# Reading the interface of a minibinder for methionine sulfoxide reductase

A tryptophan sits on a loop of our target, bacterial peptide-methionine (R)-S-oxide reductase, in a site it shares with several phenylalanines and charged side chains. What should a helical, 90-residue minibinder offer such a surface?

Target sequence: MVFLLMILLSLSTAQQNQTERAFSGAYLYETSHGTYLCAQCKNELFLSEDKYDSGSGWPSFRKPINPKSVYYLEDNNLPFKRYEVLCRKCDSHLGHVFNDGPPPKGLRYSVHSITLLLQN

Starting binder: PSEILKKYLELEKKINEMEELIKEGPEAISEEALISLVQDVREILKGQHDAANELYIFVKAYEKNPAAQADALFYLNVIKRAVRKRIAAQ

Folding the sequences together gives this model.
Amino acid sequence: MVFLLMILLSLSTAQQNQTERAFSGAYLYETSHGTYLCAQCKNELFLSEDKYDSGSGWPSFRKPINPKSVYYLEDNNLPFKRYEVLCRKCDSHLGHVFNDGPPPKGLRYSVHSITLLLQN
Amino acid sequence: PSEILKKYLELEKKINEMEELIKEGPEAISEEALISLVQDVREILKGQHDAANELYIFVKAYEKNPAAQADALFYLNVIKRAVRKRIAAQ
Repeated sequence: MVFLLMILLSLSTAQQNQTERAFSGAYLYETSHGTYLCAQCKNELFLSEDKYDSGSGWPSFRKPINPKSVYYLEDNNLPFKRYEVLCRKCDSHLGHVFNDGPPPKGLRYSVHSITLLLQN
Repeated sequence: PSEILKKYLELEKKINEMEELIKEGPEAISEEALISLVQDVREILKGQHDAANELYIFVKAYEKNPAAQADALFYLNVIKRAVRKRIAAQ
């Protein structure tokens, strides 16, 4: 009982914390025009015109399609401050926002391809 | 060499040193050295905050699980390639 529960908790924790590996995502080099939807609930999240090549290894956007399409939680799991980005409609983890982005806002929304669906 | 080139070269040196420490084992890696490297990457290499954070995560995981060595080296190599690209562009 306890051993099986510890295995289940370990697997669940690993799945919740699992990050899409750098340079592996289907949309990393995607340049087609369209709208990036939440793969889970189809909420509109990002426009292709806000996508850019950051060199980071993850899809990167300057801003969400609408400020209210996403929300943020402070991520205190590391000795380095970062903010998790979540879908406003279904709470799916999308990635993180960093302050190493281009002007004017200086923000980079680093988002996992597996959380997105490109609608042309 | 320019000031930014000097920063890139010093960062590359720290990356190479960390690579050897990771290969030696988790006991060879001080918390201070790891945090210092991650902070330098975040300051010097715009666009690499994620890779730097992943490096930290997998080095800490390596303390408990030898299988995490490969992932730690993978993200260190992501950072290494990024700094080498910046050096080559100078």

All structures and binding outcomes here are computed, not measured at the bench.

Initially, binder helix 2 leans on target Phe80, and the following loop reaches target Gly55 and Asp100. Helix 3 spans the target's Trp58, Phe98, Arg108 and Leu78–Phe80 loop, while helix 4 meets its Arg21–Phe23 stretch. Each trial changes the binder and is compared with the parent, the best design so far.

## Trial 1: R42I/I57K/Y75S

What does R42I/I57K/Y75S do to target engagement?

Prediction: It probably weakens it, so the parent stays.

Binder position 42 lets go of target Phe80, and Lys57 leaves target Leu78. Serine, much shorter than tyrosine, loses the hydrogen bond to target Ala22's backbone and the packing against Ala22 and Trp58. Any of these losses could matter.

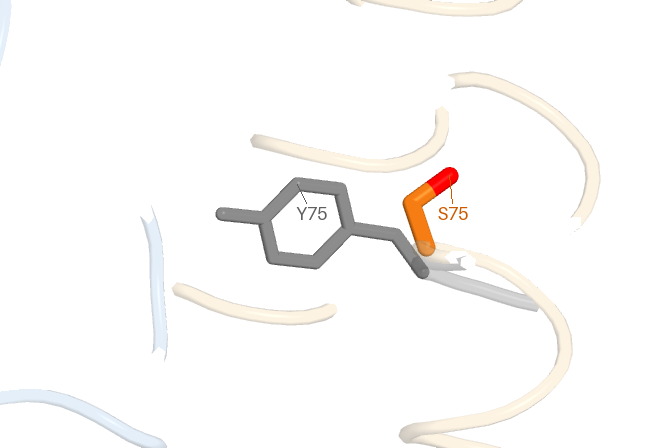
Y75S, with the old binder overlaid on the new pose, the old side chain gray and the new orange; target residues, otherwise blue, are too distant to appear. Throughout, dashed lines are the polar contacts of just the one model drawn; a bond that most other predictions lack is treated as absent in the text.

## Trial 2: R42Y/D50H/E54W

Does the R42Y/D50H/E54W variant bind less well than the parent?

Prediction: Yes, far less well.

The variant cannot be placed reliably. In the parent, binder Asp50 forms a salt bridge with target Arg108 and a hydrogen bond with target Ser110. Histidine lacks that negative charge, though the two other new rings may also interfere.

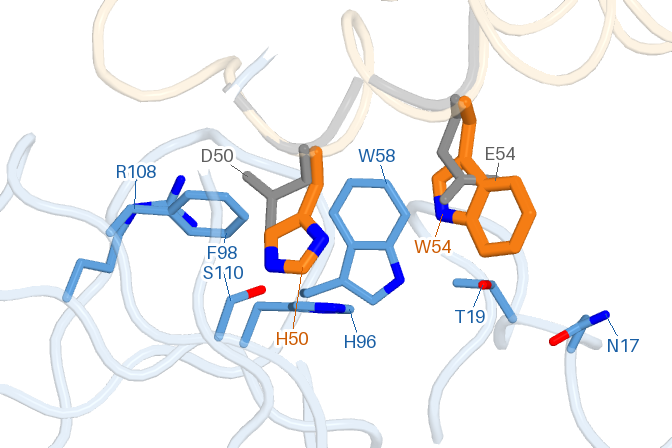
D50H and E54W, overlaid on the parent's pose near target Trp58, Phe98, Arg108 and Ser110.

## Trial 3: I35L/E54D

Which word fits binding after I35L/E54D: stronger or weaker?

Prediction: Weaker.

Binder residue 35 shifts from target Phe80 to Pro79. Binder Asp54, one carbon shorter than glutamate, loses target Thr19 and only grazes Trp58. Shape and reach seem to count even when the chemistry is conserved.

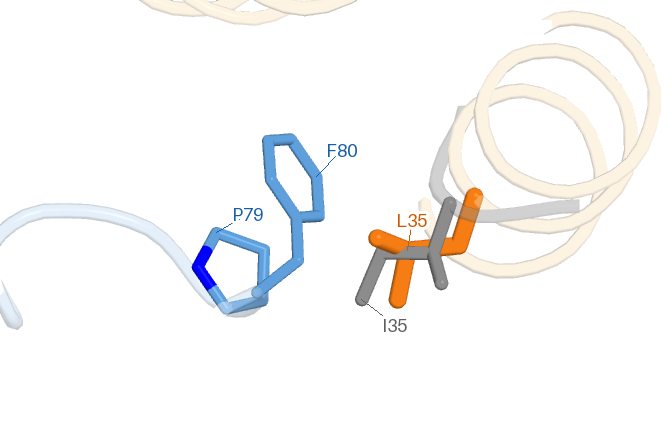
I35L beside target Pro79 and Phe80.

## Trial 4: F74W

Would we regret ordering F74W, as far as binding goes?

Prediction: Probably; binding gets much worse.

Like phenylalanine, the binder's new tryptophan rests against target Arg21, and it adds a hydrogen bond to target Ala22's backbone. These contacts do not explain the drop. An extra hydrogen bond is no guarantee of improvement.

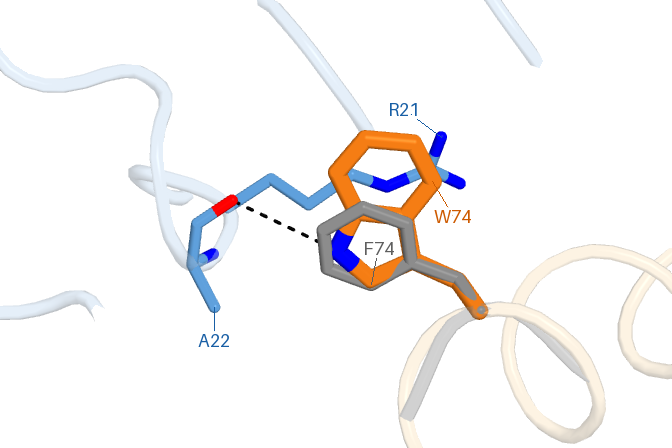
F74W near target Arg21 and Ala22, with the old binder overlaid on the new pose.

## Trial 5: Y56I

How should Y56I affect engagement?

Prediction: Probably very little, and the parent stays.

On binder helix 3, isoleucine gives up target Leu78 but still covers Pro79 and Phe80. A branched hydrocarbon apparently serves this nonpolar patch about as well as a ring.

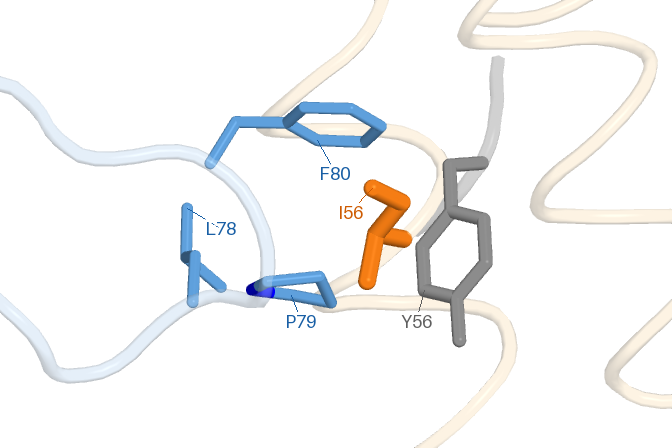
Y56I beside target Leu78, Pro79 and Phe80.

## Trial 6: F74L/V78I

Is the F74L/V78I variant a poorer binder than the parent?

Prediction: Yes, it is poorer.

On binder helix 4, Ile78 keeps valine's contact with target Phe23, but Leu74 hardly reaches target Arg21. Losing a flat ring against arginine may be the cost, although neither change is tested alone.

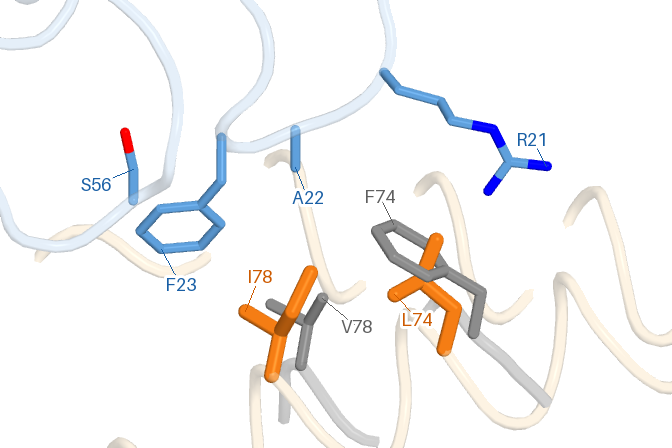
F74L and V78I near target Arg21, Ala22 and Phe23.

## Trial 7: H49S

Is binding stronger or weaker with H49S?

Prediction: Stronger, and this variant becomes the parent.

At the start of binder helix 3, serine stays against target Phe98 but drops histidine's packing with Asp100. Elsewhere, binder Arg42 gains a hydrogen bond to target Lys81's backbone. The smaller side chain may let the binder settle more comfortably.

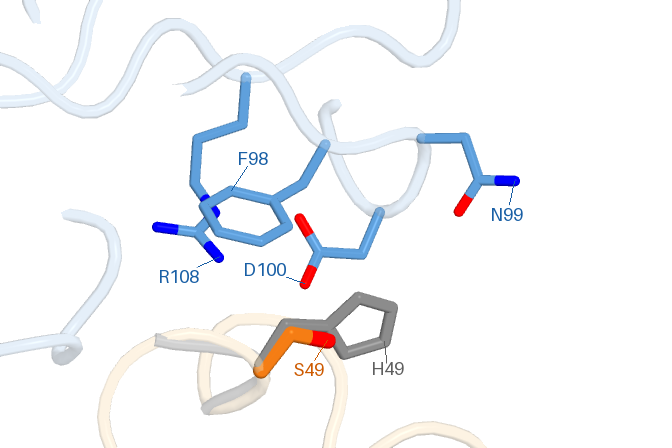
H49S near target Phe98, Asp100 and Arg108.

## Trial 8: K46P/N53T

Would ordering K46P/N53T cost us binding?

Prediction: Not really; binding is about the same, so the parent stays.

Binder Pro46 only brushes target Asp100, which lysine lay against, and binder Thr53 trades target Leu78 for Phe80 and Arg82. Binder Glu54 gains a salt bridge to that arginine but leaves target Trp58, while binder Ile35 and Gln39 release target Phe80. Gains and losses may cancel.

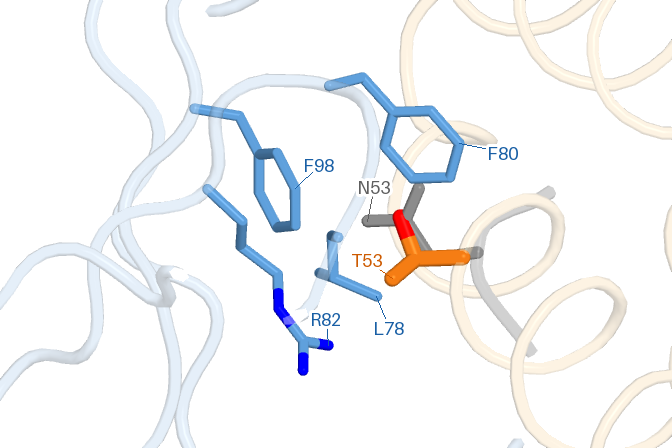
N53T among target Leu78, Phe80 and Arg82.

## Trial 9: A51L/E54R/F74I

What follows for engagement from A51L/E54R/F74I?

Prediction: Probably much weaker engagement.

Binder Leu51 now presses against target Ser56 and Trp58, and binder Arg54 hydrogen-bonds to target Glu20's backbone. However, binder Tyr75 loses target Trp58, and binder Ile74 scarcely meets target Arg21. Crowding near the tryptophan, the charge reversal or the missing ring could outweigh the new contacts.

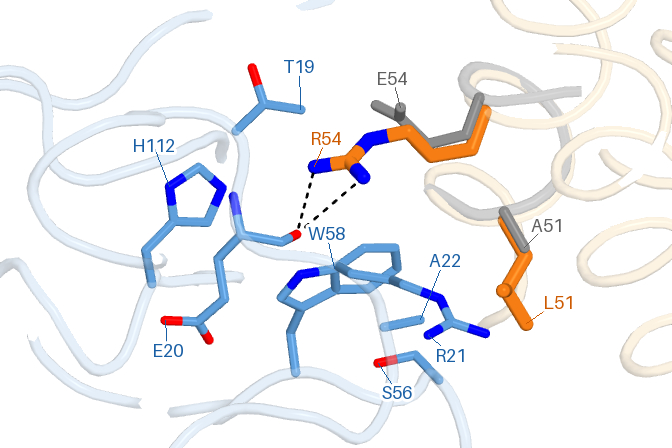
E54R and A51L near target Glu20, Ser56 and Trp58.

## Trial 10: A51G

Does the A51G variant bind less well than the parent?

Prediction: No, about as well. The parent stays.

Alanine and glycine at binder position 51 both merely skim target Trp58, so the methyl group seems to contribute little.

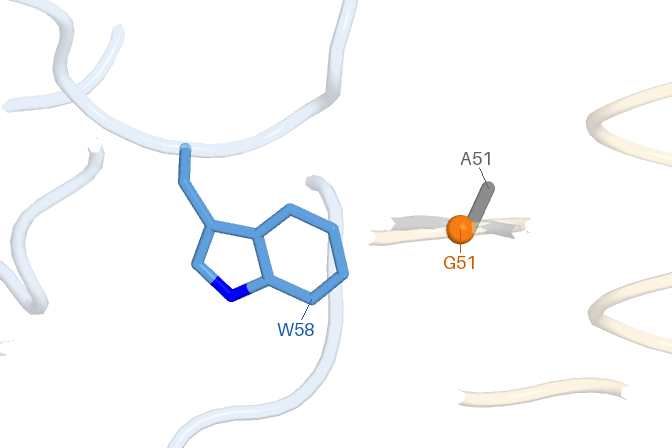
A51G beside target Trp58.

## Trial 11: Q39P/D50N/F74I

Which way does binding go with Q39P/D50N/F74I: stronger or weaker?

Prediction: Far weaker.

No trustworthy arrangement emerges, leaving only chemistry to reason from. Asparagine resembles binder Asp50 but cannot form its salt bridge with target Arg108. Proline may also distort binder helix 2, and position 74 again loses its ring.

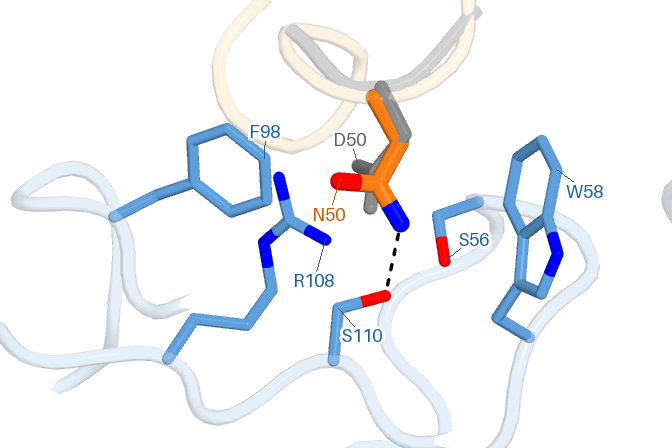
D50N near target Trp58, Phe98, Arg108 and Ser110.

## Trial 12: Q48N/E54Y/Y75I

Is Q48N/E54Y/Y75I an order we would regret?

Prediction: Probably; binding falls sharply.

The variant's placement is too uncertain to read contacts from. In the parent, binder Gln48 and Tyr75 hydrogen-bond to the target backbone at Gly55 and Ala22, respectively, and binder Glu54 lies against target Trp58. Disturbing any of them might be responsible.

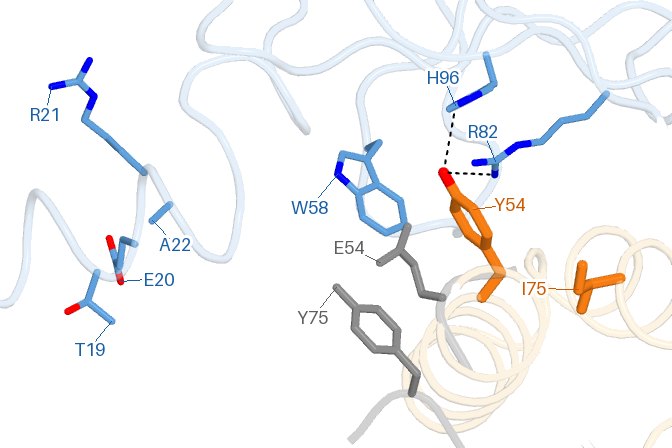
E54Y and Y75I near target Thr19, Ala22 and Trp58.

## Trial 13: K46P/A51G/F58Y

What happens to engagement with K46P/A51G/F58Y?

Prediction: It probably strengthens, and all three changes join the parent.

Binder Pro46 and Gly51 hardly touch the target, and binder position 58 has no lasting contact before or after. The new hydrogen bonds come from the binder's loop backbone: Gly47 to target Asp100 and Arg108, and Gln48 to target Asp100. Proline may help shape this loop, but it brought no gain alongside N53T, so the credit belongs to the combination.

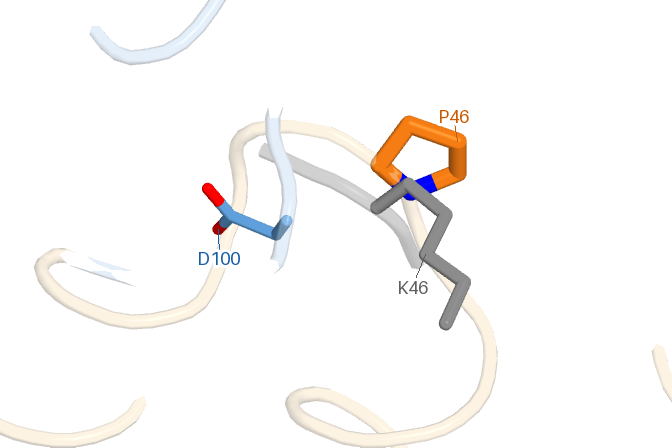
K46P beside target Asp100.

## Trial 14: R42M/G47N

Does the R42M/G47N variant hold the target less well than the parent?

Prediction: No, it binds better and becomes the parent.

Binder Met42 keeps target Phe80 while giving up arginine's hydrogen bond to target Lys81. Binder Asn47 retains glycine's backbone bonds, adds hydrogen bonds to target Tyr52 and the Ser54 backbone, and nestles against both and Arg108. Binder Gln48 loses its bond to target Gly55. Filling this polar niche plausibly helps, though methionine may contribute too.

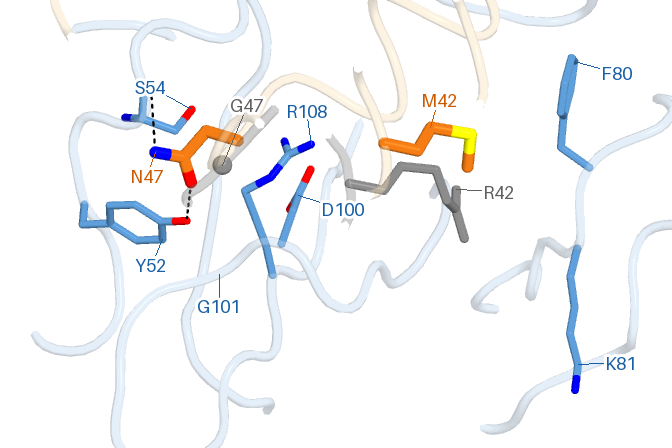
G47N and R42M with target Tyr52, Ser54, Phe80, Asp100 and Arg108.

## Trial 15: V38L/Q39M/I57A

Stronger or weaker: how would you call binding for V38L/Q39M/I57A?

Prediction: Weaker.

Binder positions 38 and 39 still meet target Phe80, but Ala57 cannot reach target Leu78. That lost nonpolar contact is a reasonable suspect, since it also vanishes in the variant carrying I57K, though neither trial isolates it.

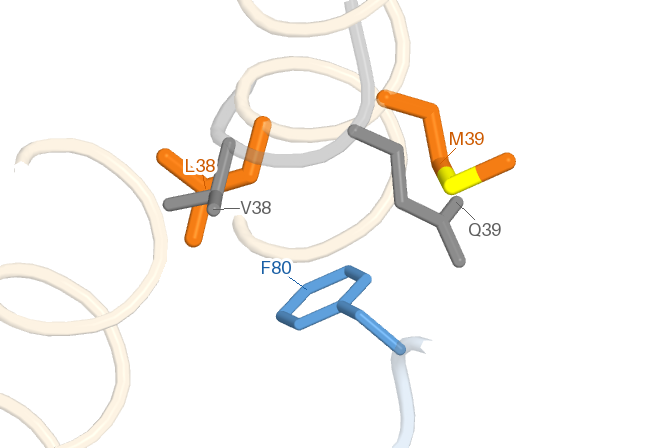
Q39M and V38L beside target Phe80.

## Trial 16: M42Q/Y56Q

Would we be sorry to order M42Q/Y56Q?

Prediction: Probably; binding is far worse.

Binder Gln42 only grazes target Phe80, and binder Gln56 keeps target Pro79 while losing Leu78 and Phe80. Since isoleucine is tolerated at position 56, the trouble may be offering polar amides to a greasy loop.

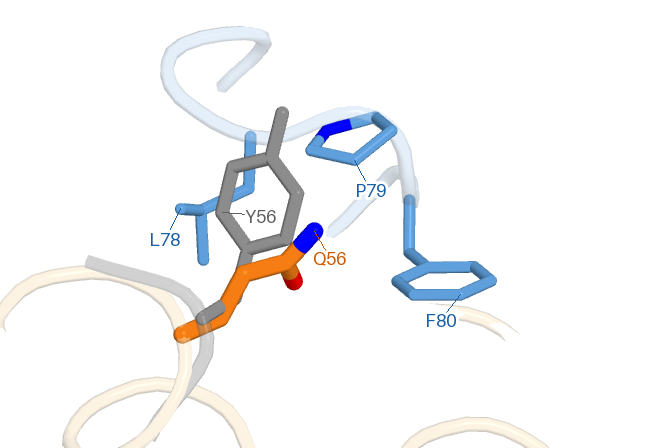
Y56Q beside target Leu78, Pro79 and Phe80.

## Trial 17: E54D/Y75W/V78P

What consequence does E54D/Y75W/V78P have for engagement?

Prediction: Probably a large loss.

Binder Trp75 retains tyrosine's packing but not its hydrogen bond to target Ala22. Binder Asp54 again loses target Thr19 and most contact with Trp58. Binder Pro78 scarcely reaches target Phe23 and may disrupt helix 4. Their separate costs are unknown.

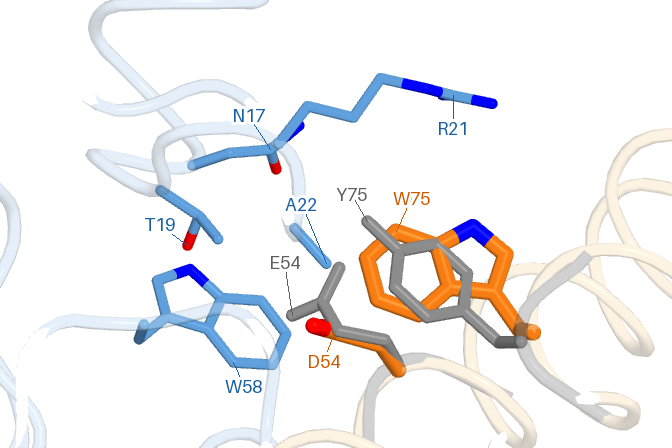
Y75W and E54D near target Thr19, Ala22 and Trp58.

## Trial 18: D50G

Does the D50G variant bind less well than the parent?

Prediction: Yes, far less well.

Glycine removes the salt bridge to target Arg108, the hydrogen bond to Ser110 and most packing against Trp58 and Phe98. Binder Asn47 also loses target Tyr52. This single change isolates binder Asp50's importance and suggests that it helps seat the neighbouring loop.

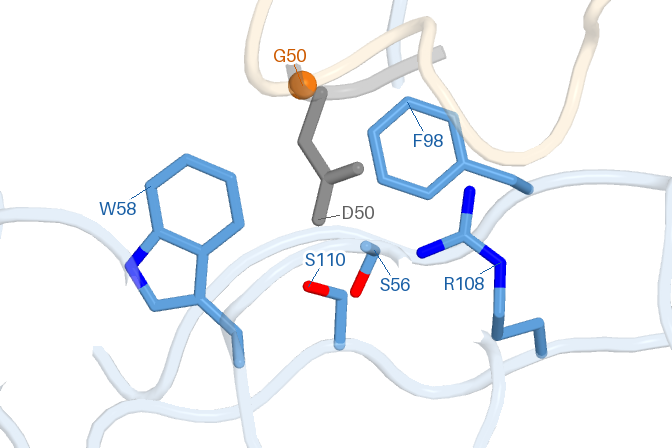
D50G near target Trp58, Phe98, Arg108 and Ser110.

## The resulting design

The best design comes from trial 14 and carries R42M/K46P/G47N/H49S/A51G/F58Y. It is predicted to bind far better than the start, with a confidently modelled interface.

Final binder: PSEILKKYLELEKKINEMEELIKEGPEAISEEALISLVQDVMEILPNQSDGANELYIYVKAYEKNPAAQADALFYLNVIKRAVRKRIAAQ

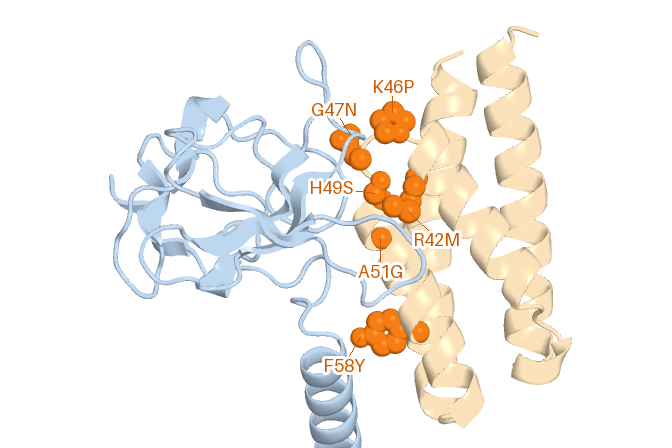
The final complex, with the target pale blue, the binder pale orange and side chains that differ from the start as orange spheres.

## What does this target want?

The predictions favor aspartate at binder position 50, pairing with target Arg108 and Ser110 beside Trp58 and Phe98. Every variant replacing it fares far worse. Nearby, they favor a small serine at 49 and a loop with Pro46 and Asn47, whose backbone and amide meet the target's polar groups. Both loop changes arrive with others, so their individual value is less certain.

Against target Leu78, Pro79 and Phe80, the predictions favor nonpolar cover from binder Ile35, Val38, Met42 and Ile57, with tyrosine or isoleucine at 56. Toward target Trp58 and the Thr19–Phe23 loop, they favor keeping the binder's long Glu54, aromatic Phe74, hydrogen-bonding Tyr75 and compact Val78, with alanine or glycine at 51.

They argue most directly against removing binder Asp50 or enlarging Phe74 to tryptophan. Combined changes also caution against glutamine at 42 and 56, a shortened side chain at 54 or 57, bulk at 51, and proline within the contacting helices.